# Designing a minibinder against an Actinomycetes ABC-2 type transport system ATP-binding protein

Target sequence: MVAMIEVHELTKRFGPVTALDRLSFQVRPGQVTGFLGPNGAGKSTALRIILGLHRATSGEALIGGRRYDQIKHPLHEVGAVLDADAAHPGRTARNHLACLARTHRIGSGRVDAVLDQVDLATVADRRVGTYSLGMRQRLGIAAALLGDPAVIVLDEPVNGLDATGIRWIRSLLRDLAEQGRTVLLSSHLMSEMAVTADHILIISAGRLREDVAMDEVRDSLEDFYLGAL

Starting binder sequence: NDSRYDKEDKIIFDAIDELREEDEDGENSISIFTRSADNYNVELIRFGDKAYLFGFKKDTGEIVERVEDDVEDADEVLEEFIEELDN

Structure prediction before any mutation:
């Protein structure tokens, strides 16, 4: 099985601070891969480099053998959820998705479909500024699904959500993996990773500490994680 | 003002549509990035190596537009634009 995301010796410095230090790993389709580590460990930096939002100091990150900037129509290949607040608050949820869809010649039928998929159809014409955090997260997921991509990358997707929102996201991610898609999520929450991920990457201080299948974790994930830090 | 936001949407939709027409063969990627800064709602449309920047002032609806060439790091360009607008 060929890895859909490949990270090779990825290093990122912000002035004197080394945020990532020769990070290497692979993410395979058909499973949920969890990128676990404390806040500030480099998780968001790594995901943003994978998604072409930050430039690596050295090394590379590839999706399907290409850097993100080499993908001509990235929304058809990669969906990302990085910030729940990445929408113009005066724009309706429908128009937010329509805006993104227009960049990739995606039709209004697909916009309606993803709105329905995330249970926002009845509130799609409300302005995003009136949405709760959970509704904004669902909108971010709808945006990530617009192009029906093979790769889904999520940064802290459950942070700040209630139990219903967390269960909804967990079910979604597992369904996407069962469809054969490549799913990579970051979290600092071990309890959620334990029930969601099939494979775990543990990062601390910009370095990869563990790269294991979840079924190889013999004790609790918490004990394993704390042992790896 | 609801009509202001409809105008702002139209500006962005028209900009995207114009770039799509300019790029009939699909040779360039088109991406959009949105940020809500202190005083502005900000959008960056990336078209190949170019960035088309729009600042919509939250209290007045004043519109600031800018074009950047040879863009390597969209986040950096967007952050610099926000800093200029909020100062």

All structures and binding outcomes described here were predicted by computation, not measured.

## Helix 1 and the neighboring strands

The first mutant, I16N+N41K, gave a large predicted loss of binding relative to the starting design. In the binder, I16 on helix 1 had rested against target C99, R102 and T103, and N41 on strand 2 against target H88 and P89. The mutant could not be placed reliably on the target. Losing a hydrophobic side chain or adding a positive charge near a basic surface could each have been responsible.

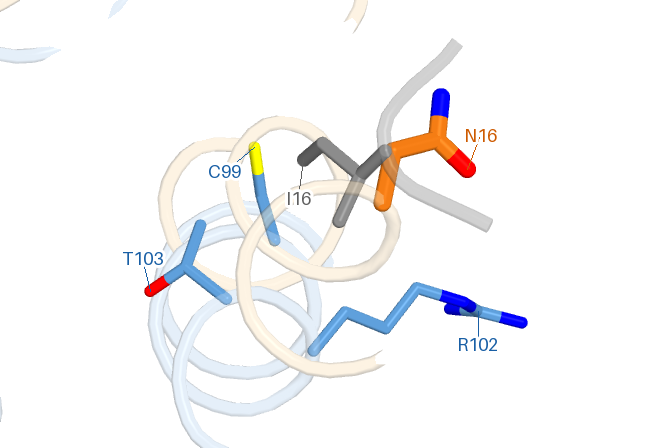
I16N is shown with the mutant overlaid on the earlier design's pose, the old side chain in gray, the new one in orange and target C99, R102 and T103 in blue. These views use one predicted model apiece and draw its polar contacts as dashes; the description keeps to bonds found in a majority of the models.

Computed binding also fell sharply with F13I in helix 1. The phenylalanine had lain across target N95, C99 and R102. Isoleucine no longer reached N95, and binder I32 lost contact with target C99. A shorter side chain that branches at its β-carbon may have fitted poorly between the binder and target helices.

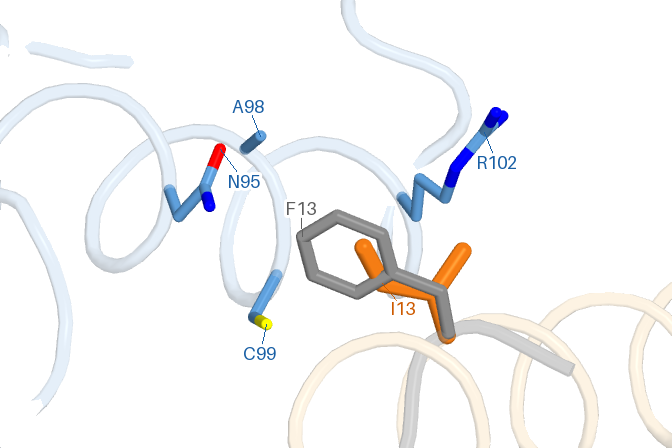
F13I is shown with target N95, A98, C99 and R102.

R20H+T34I, in helix 1 and strand 1, produced a predicted gain and became the running best. Binder R20 had made a backbone hydrogen bond with target R105, but had also brought two positive charges together. The largely neutral histidine stayed against R105 and hydrogen-bonded to the backbone of target R102 and T103. Binder I34 kept the threonine's contacts with target A86, A87 and H88, while binder D73 gained a hydrogen bond to target H54. Both reduced repulsion and a more hydrophobic strand were plausible causes, but neither mutation was tested alone.

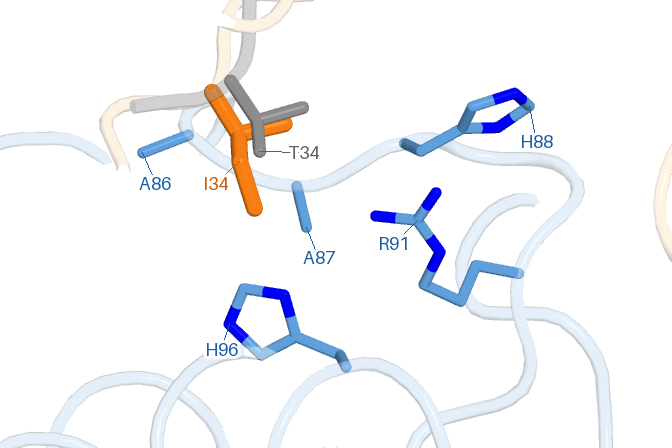
T34I is shown with target A86, A87, H88, R91 and H96.

I16W was predicted to destabilize the new complex severely. The helix 1 isoleucine had touched target R102 and T103, whereas tryptophan left no dependable binding arrangement to inspect. Its double ring was probably too bulky for the site, a reminder that hydrophobic surface helps only when it fits.

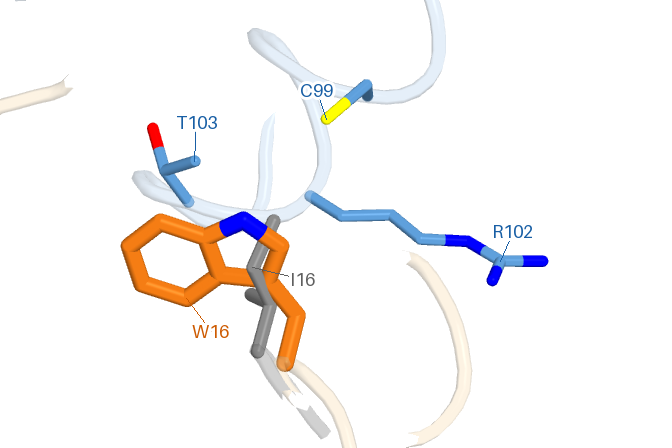
I16W is shown with target C99, R102 and T103.

## Strand 1 and the loop before helix 2

S36N, in strand 1, left computed binding about the same and was not kept. Asparagine preserved the contact with target P89 but lost the serine's main-chain hydrogen bond to the backbone of target D85, suggesting that this bond contributed little.

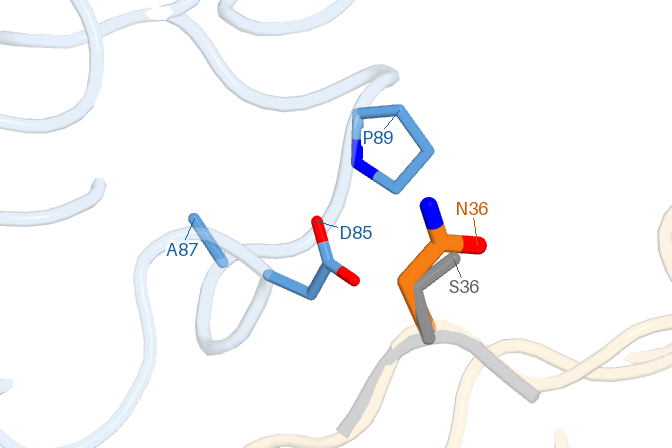
S36N is shown with target D85, A87 and P89.

The loop mutation E72D had no clear effect on predicted affinity, so the running best stood. The shorter aspartate lay less closely against target R55 but retained the salt bridge. Elsewhere, binder H20 gained a hydrogen bond to target R105, and binder D2 lost its salt bridge to target R127.

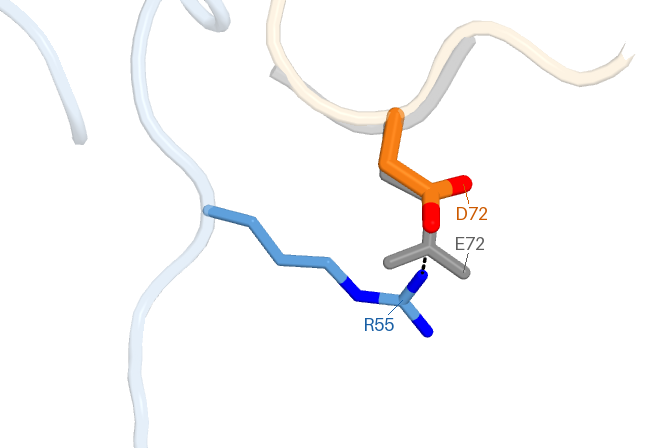
E72D is shown with target R55.

## Facing the target's H88 loop and adjoining helix

F13M was expected to reduce affinity and was set aside. In the running best, binder F13 spanned target N95, A98, C99 and R102. Methionine kept all but N95, and the hydrogen bond between binder D73 and target H54 disappeared. A flexible chain may have covered this helical surface less effectively than a rigid ring.

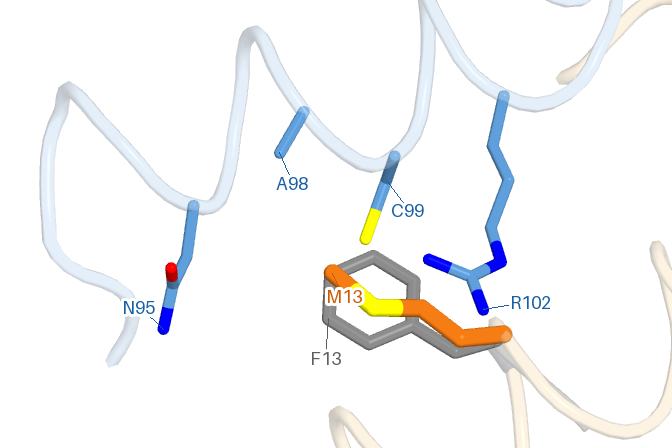
F13M is shown with target N95, A98, C99 and R102.

With E43D in strand 2, computed binding went up, and this mutation joined R20H+T34I in the running best. Aspartate retained the salt bridge to target R91 and added a hydrogen bond to target H88, which lost its contacts with binder Y5 and E8. Binder I34 left target A86 and reached H96 and L100, while binder D9 settled against target N95. Shortening the acid by one carbon apparently let the strands seat better without sacrificing the charge pair.

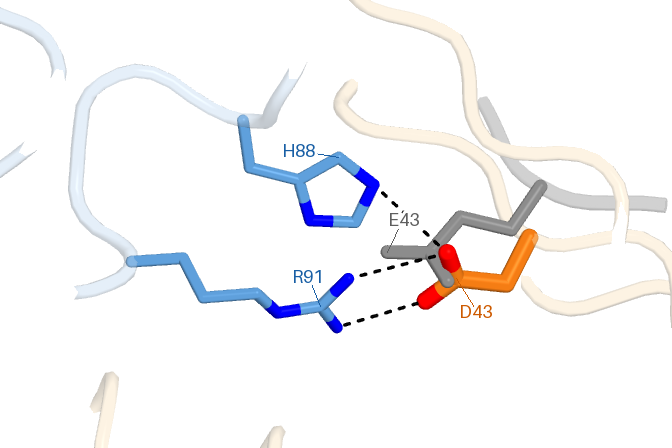
E43D is shown with target H88 and R91.

F13M+N41T brought a predicted loss against this new running best. Methionine reached the same target residues as phenylalanine, and threonine on strand 2 added target P89 to the existing H88 contact. However, binder I34 slipped from target H96 and L100 back to A86, binder D9 sat less closely against target N95, and binder Y5 and E8 returned to target H88. This reversal of the shifts seen with E43D may explain the loss, although the share of each mutation was unclear.

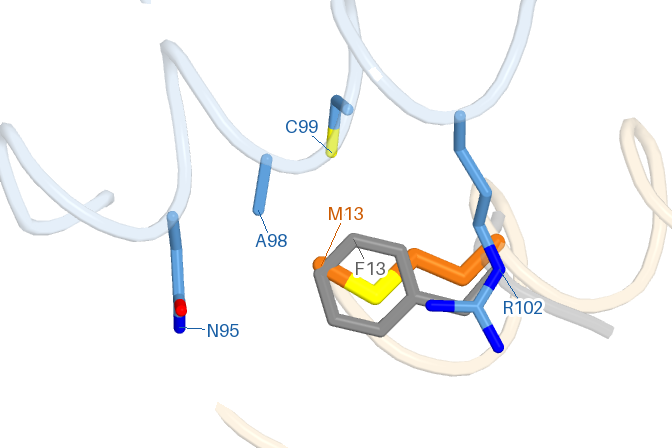
F13M, from F13M+N41T, is shown with target N95, A98, C99 and R102.

For F13M+I32L, predicted affinity was essentially unchanged, and the pair was not adopted. Binder M13 lacked the contact with target N95, while L32 on strand 1 held target C99 and L100 but lost T103. These contacts did not explain why methionine was tolerated here.

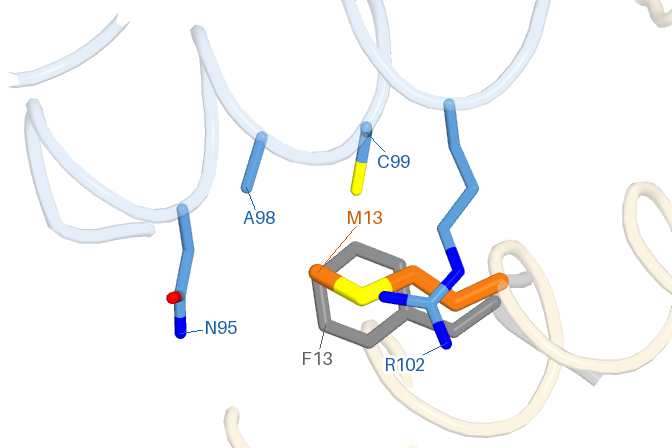
F13M, from F13M+I32L, is shown with target N95, A98, C99 and R102.

I32L alone gave neither a predicted gain nor a loss, leaving the running best in place. Leucine again kept target C99 and L100 and gave up T103. Among other shifts, binder I12 reached target C99, binder F13 left target N95, and binder I34 exchanged target H96 for A87. The hydrophobic patch seemed to accommodate either aliphatic isomer.

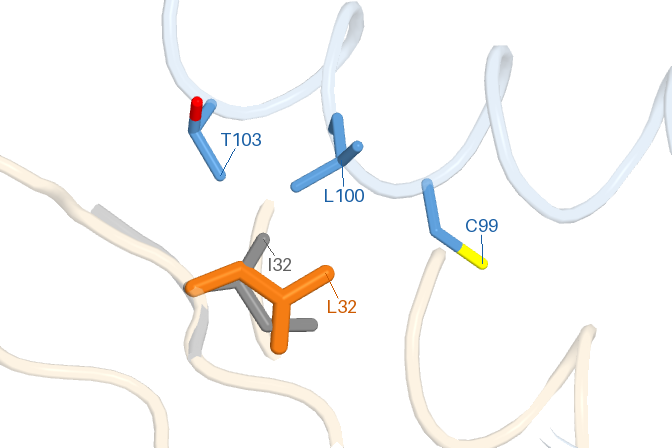
I32L is shown with target C99, L100 and T103.

## The outer loops and helix 2

Reversing a loop charge with E72K scarcely moved computed binding, and the mutation was not kept. The salt bridge to target R55 gave way to a backbone hydrogen bond with the same residue, implying that this charge pair was dispensable.

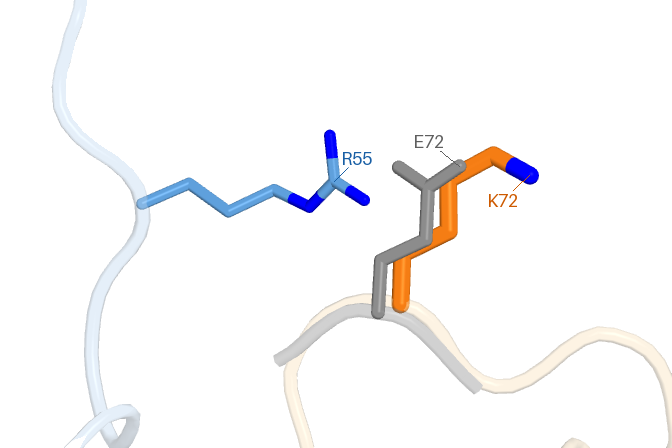
E72K is shown with target R55.

D2K+A74E, in the N-terminal loop and helix 2, was likewise predicted to be neutral and was left behind. Binder D2 had made a backbone hydrogen bond with target R127, and binder A74 had only grazed target L53. Neither replacement formed a lasting contact, and binder R35 lost its backbone hydrogen bond to target H88. Both mutated positions appeared to be peripheral.

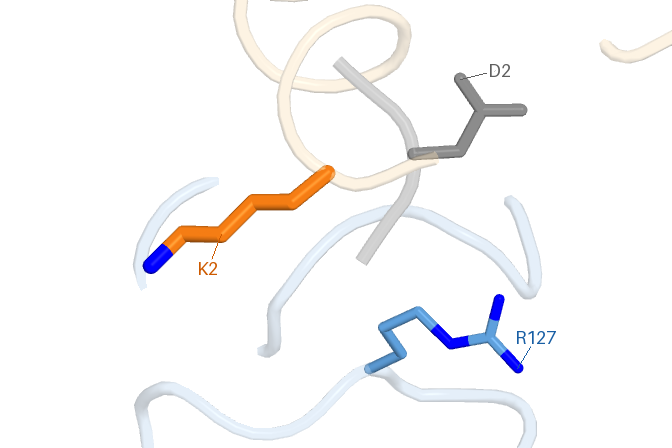
D2K is shown with target R127.

## Helix 1 and the strands around target H88

F13L was expected to bind about as well as the running best and did not replace it. Leucine covered target A98, C99 and R102 but not N95. Binder I12 gained contact with target C99, and binder D2 lost its bond to target R127. Because leucine was tolerated without reaching N95, side-chain shape seemed a likelier explanation than that contact for the earlier results at position 13, though the surrounding sequence also differed.

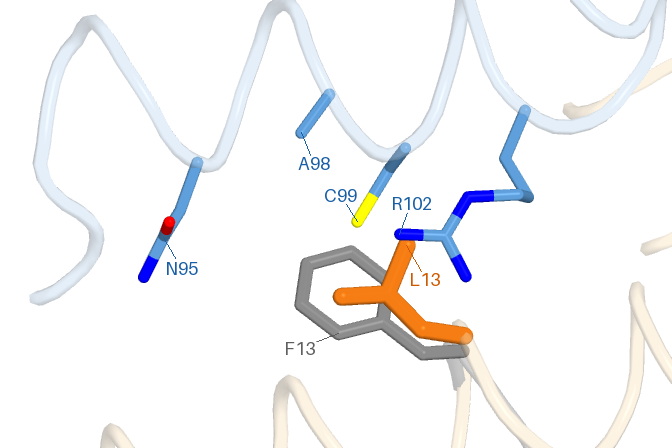
F13L is shown with target N95, A98, C99 and R102.

Removing a hydroxyl from helix 1 with Y5F made no appreciable difference to modelled affinity, and tyrosine was retained. The ring remained against target G90 but lost target R127, a contact that probably mattered little.

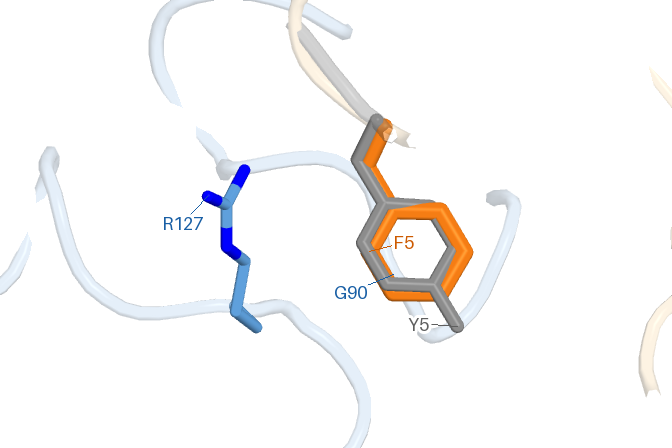
Y5F is shown with target G90 and R127.

Computed binding also held steady with R35K in strand 1, which was not carried forward. Arginine had made a backbone hydrogen bond with target H88, whereas lysine merely brushed target A86 and H88. That bond did not appear essential.

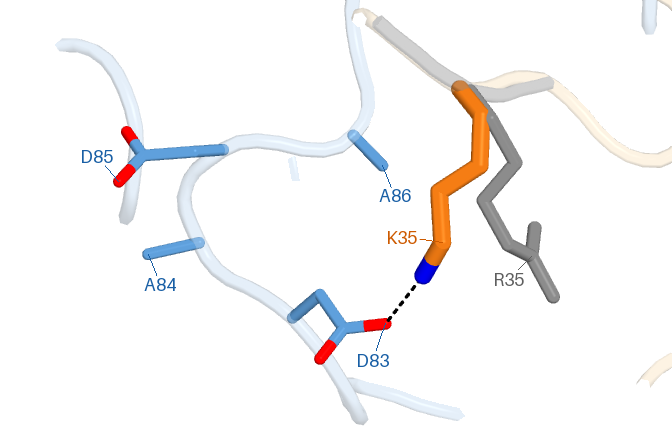
R35K is shown with target D83, A84, D85 and A86.

D9E+V42S, in helix 1 and strand 2, was predicted to destabilize the complex. The longer glutamate kept its hydrogen bond to target N95 but lost the contact and salt bridge with target R91. Serine preserved the valine's backbone hydrogen bond to target H88. Elsewhere, binder F13 lost target N95 and binder D2 lost target R127. The broken salt bridge was a plausible cause, but so was replacing valine, which favors β-strands.

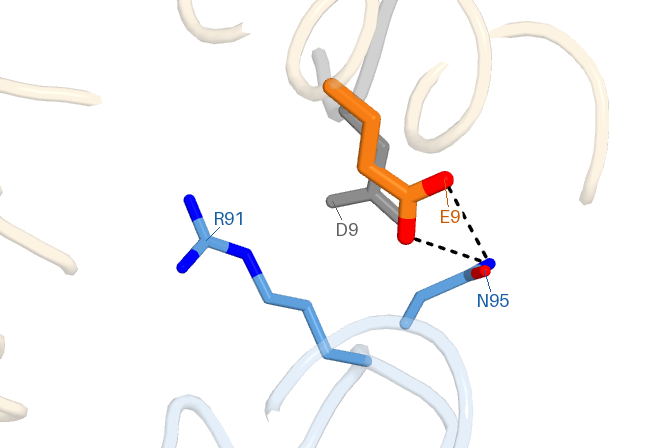
D9E is shown with target R91 and N95.

## The whole interface

The best design overall was R20H+T34I+E43D, which had a confidently modelled interface and a large predicted gain over the starting design.

Final binder sequence: NDSRYDKEDKIIFDAIDELHEEDEDGENSISIFIRSADNYNVDLIRFGDKAYLFGFKKDTGEIVERVEDDVEDADEVLEEFIEELDN

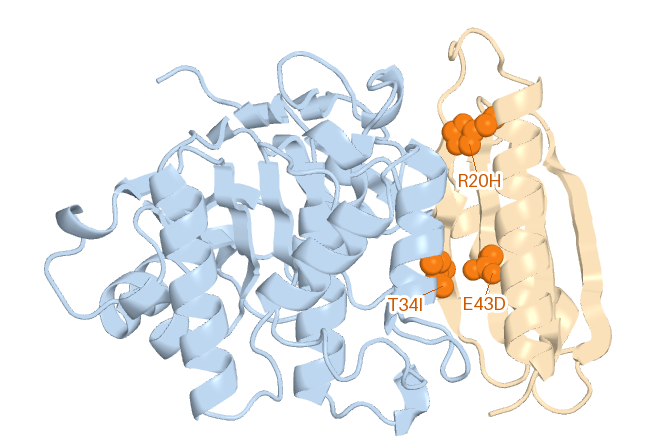
The final complex is shown with the target in pale blue, the binder in pale orange and the side chains that differ from the start as orange spheres.

Taken together, the predictions favored well-fitted hydrophobic side chains against the target helix from N95 to T103. On the binder, this meant phenylalanine or leucine at 13, isoleucine at 16, and isoleucine or leucine at 32. They also favored histidine at 20 and isoleucine at 34, tested only as a pair. Beside this patch, target H88 and R91 were best served by a short acid at binder position 43, with aspartate probably preferred at 9 as well. Binder positions 2, 5, 35, 36, 72 and 74 tolerated the substitutions tried. The predictions argued against tryptophan at 16, isoleucine and usually methionine at 13, and the pairs I16N+N41K and D9E+V42S.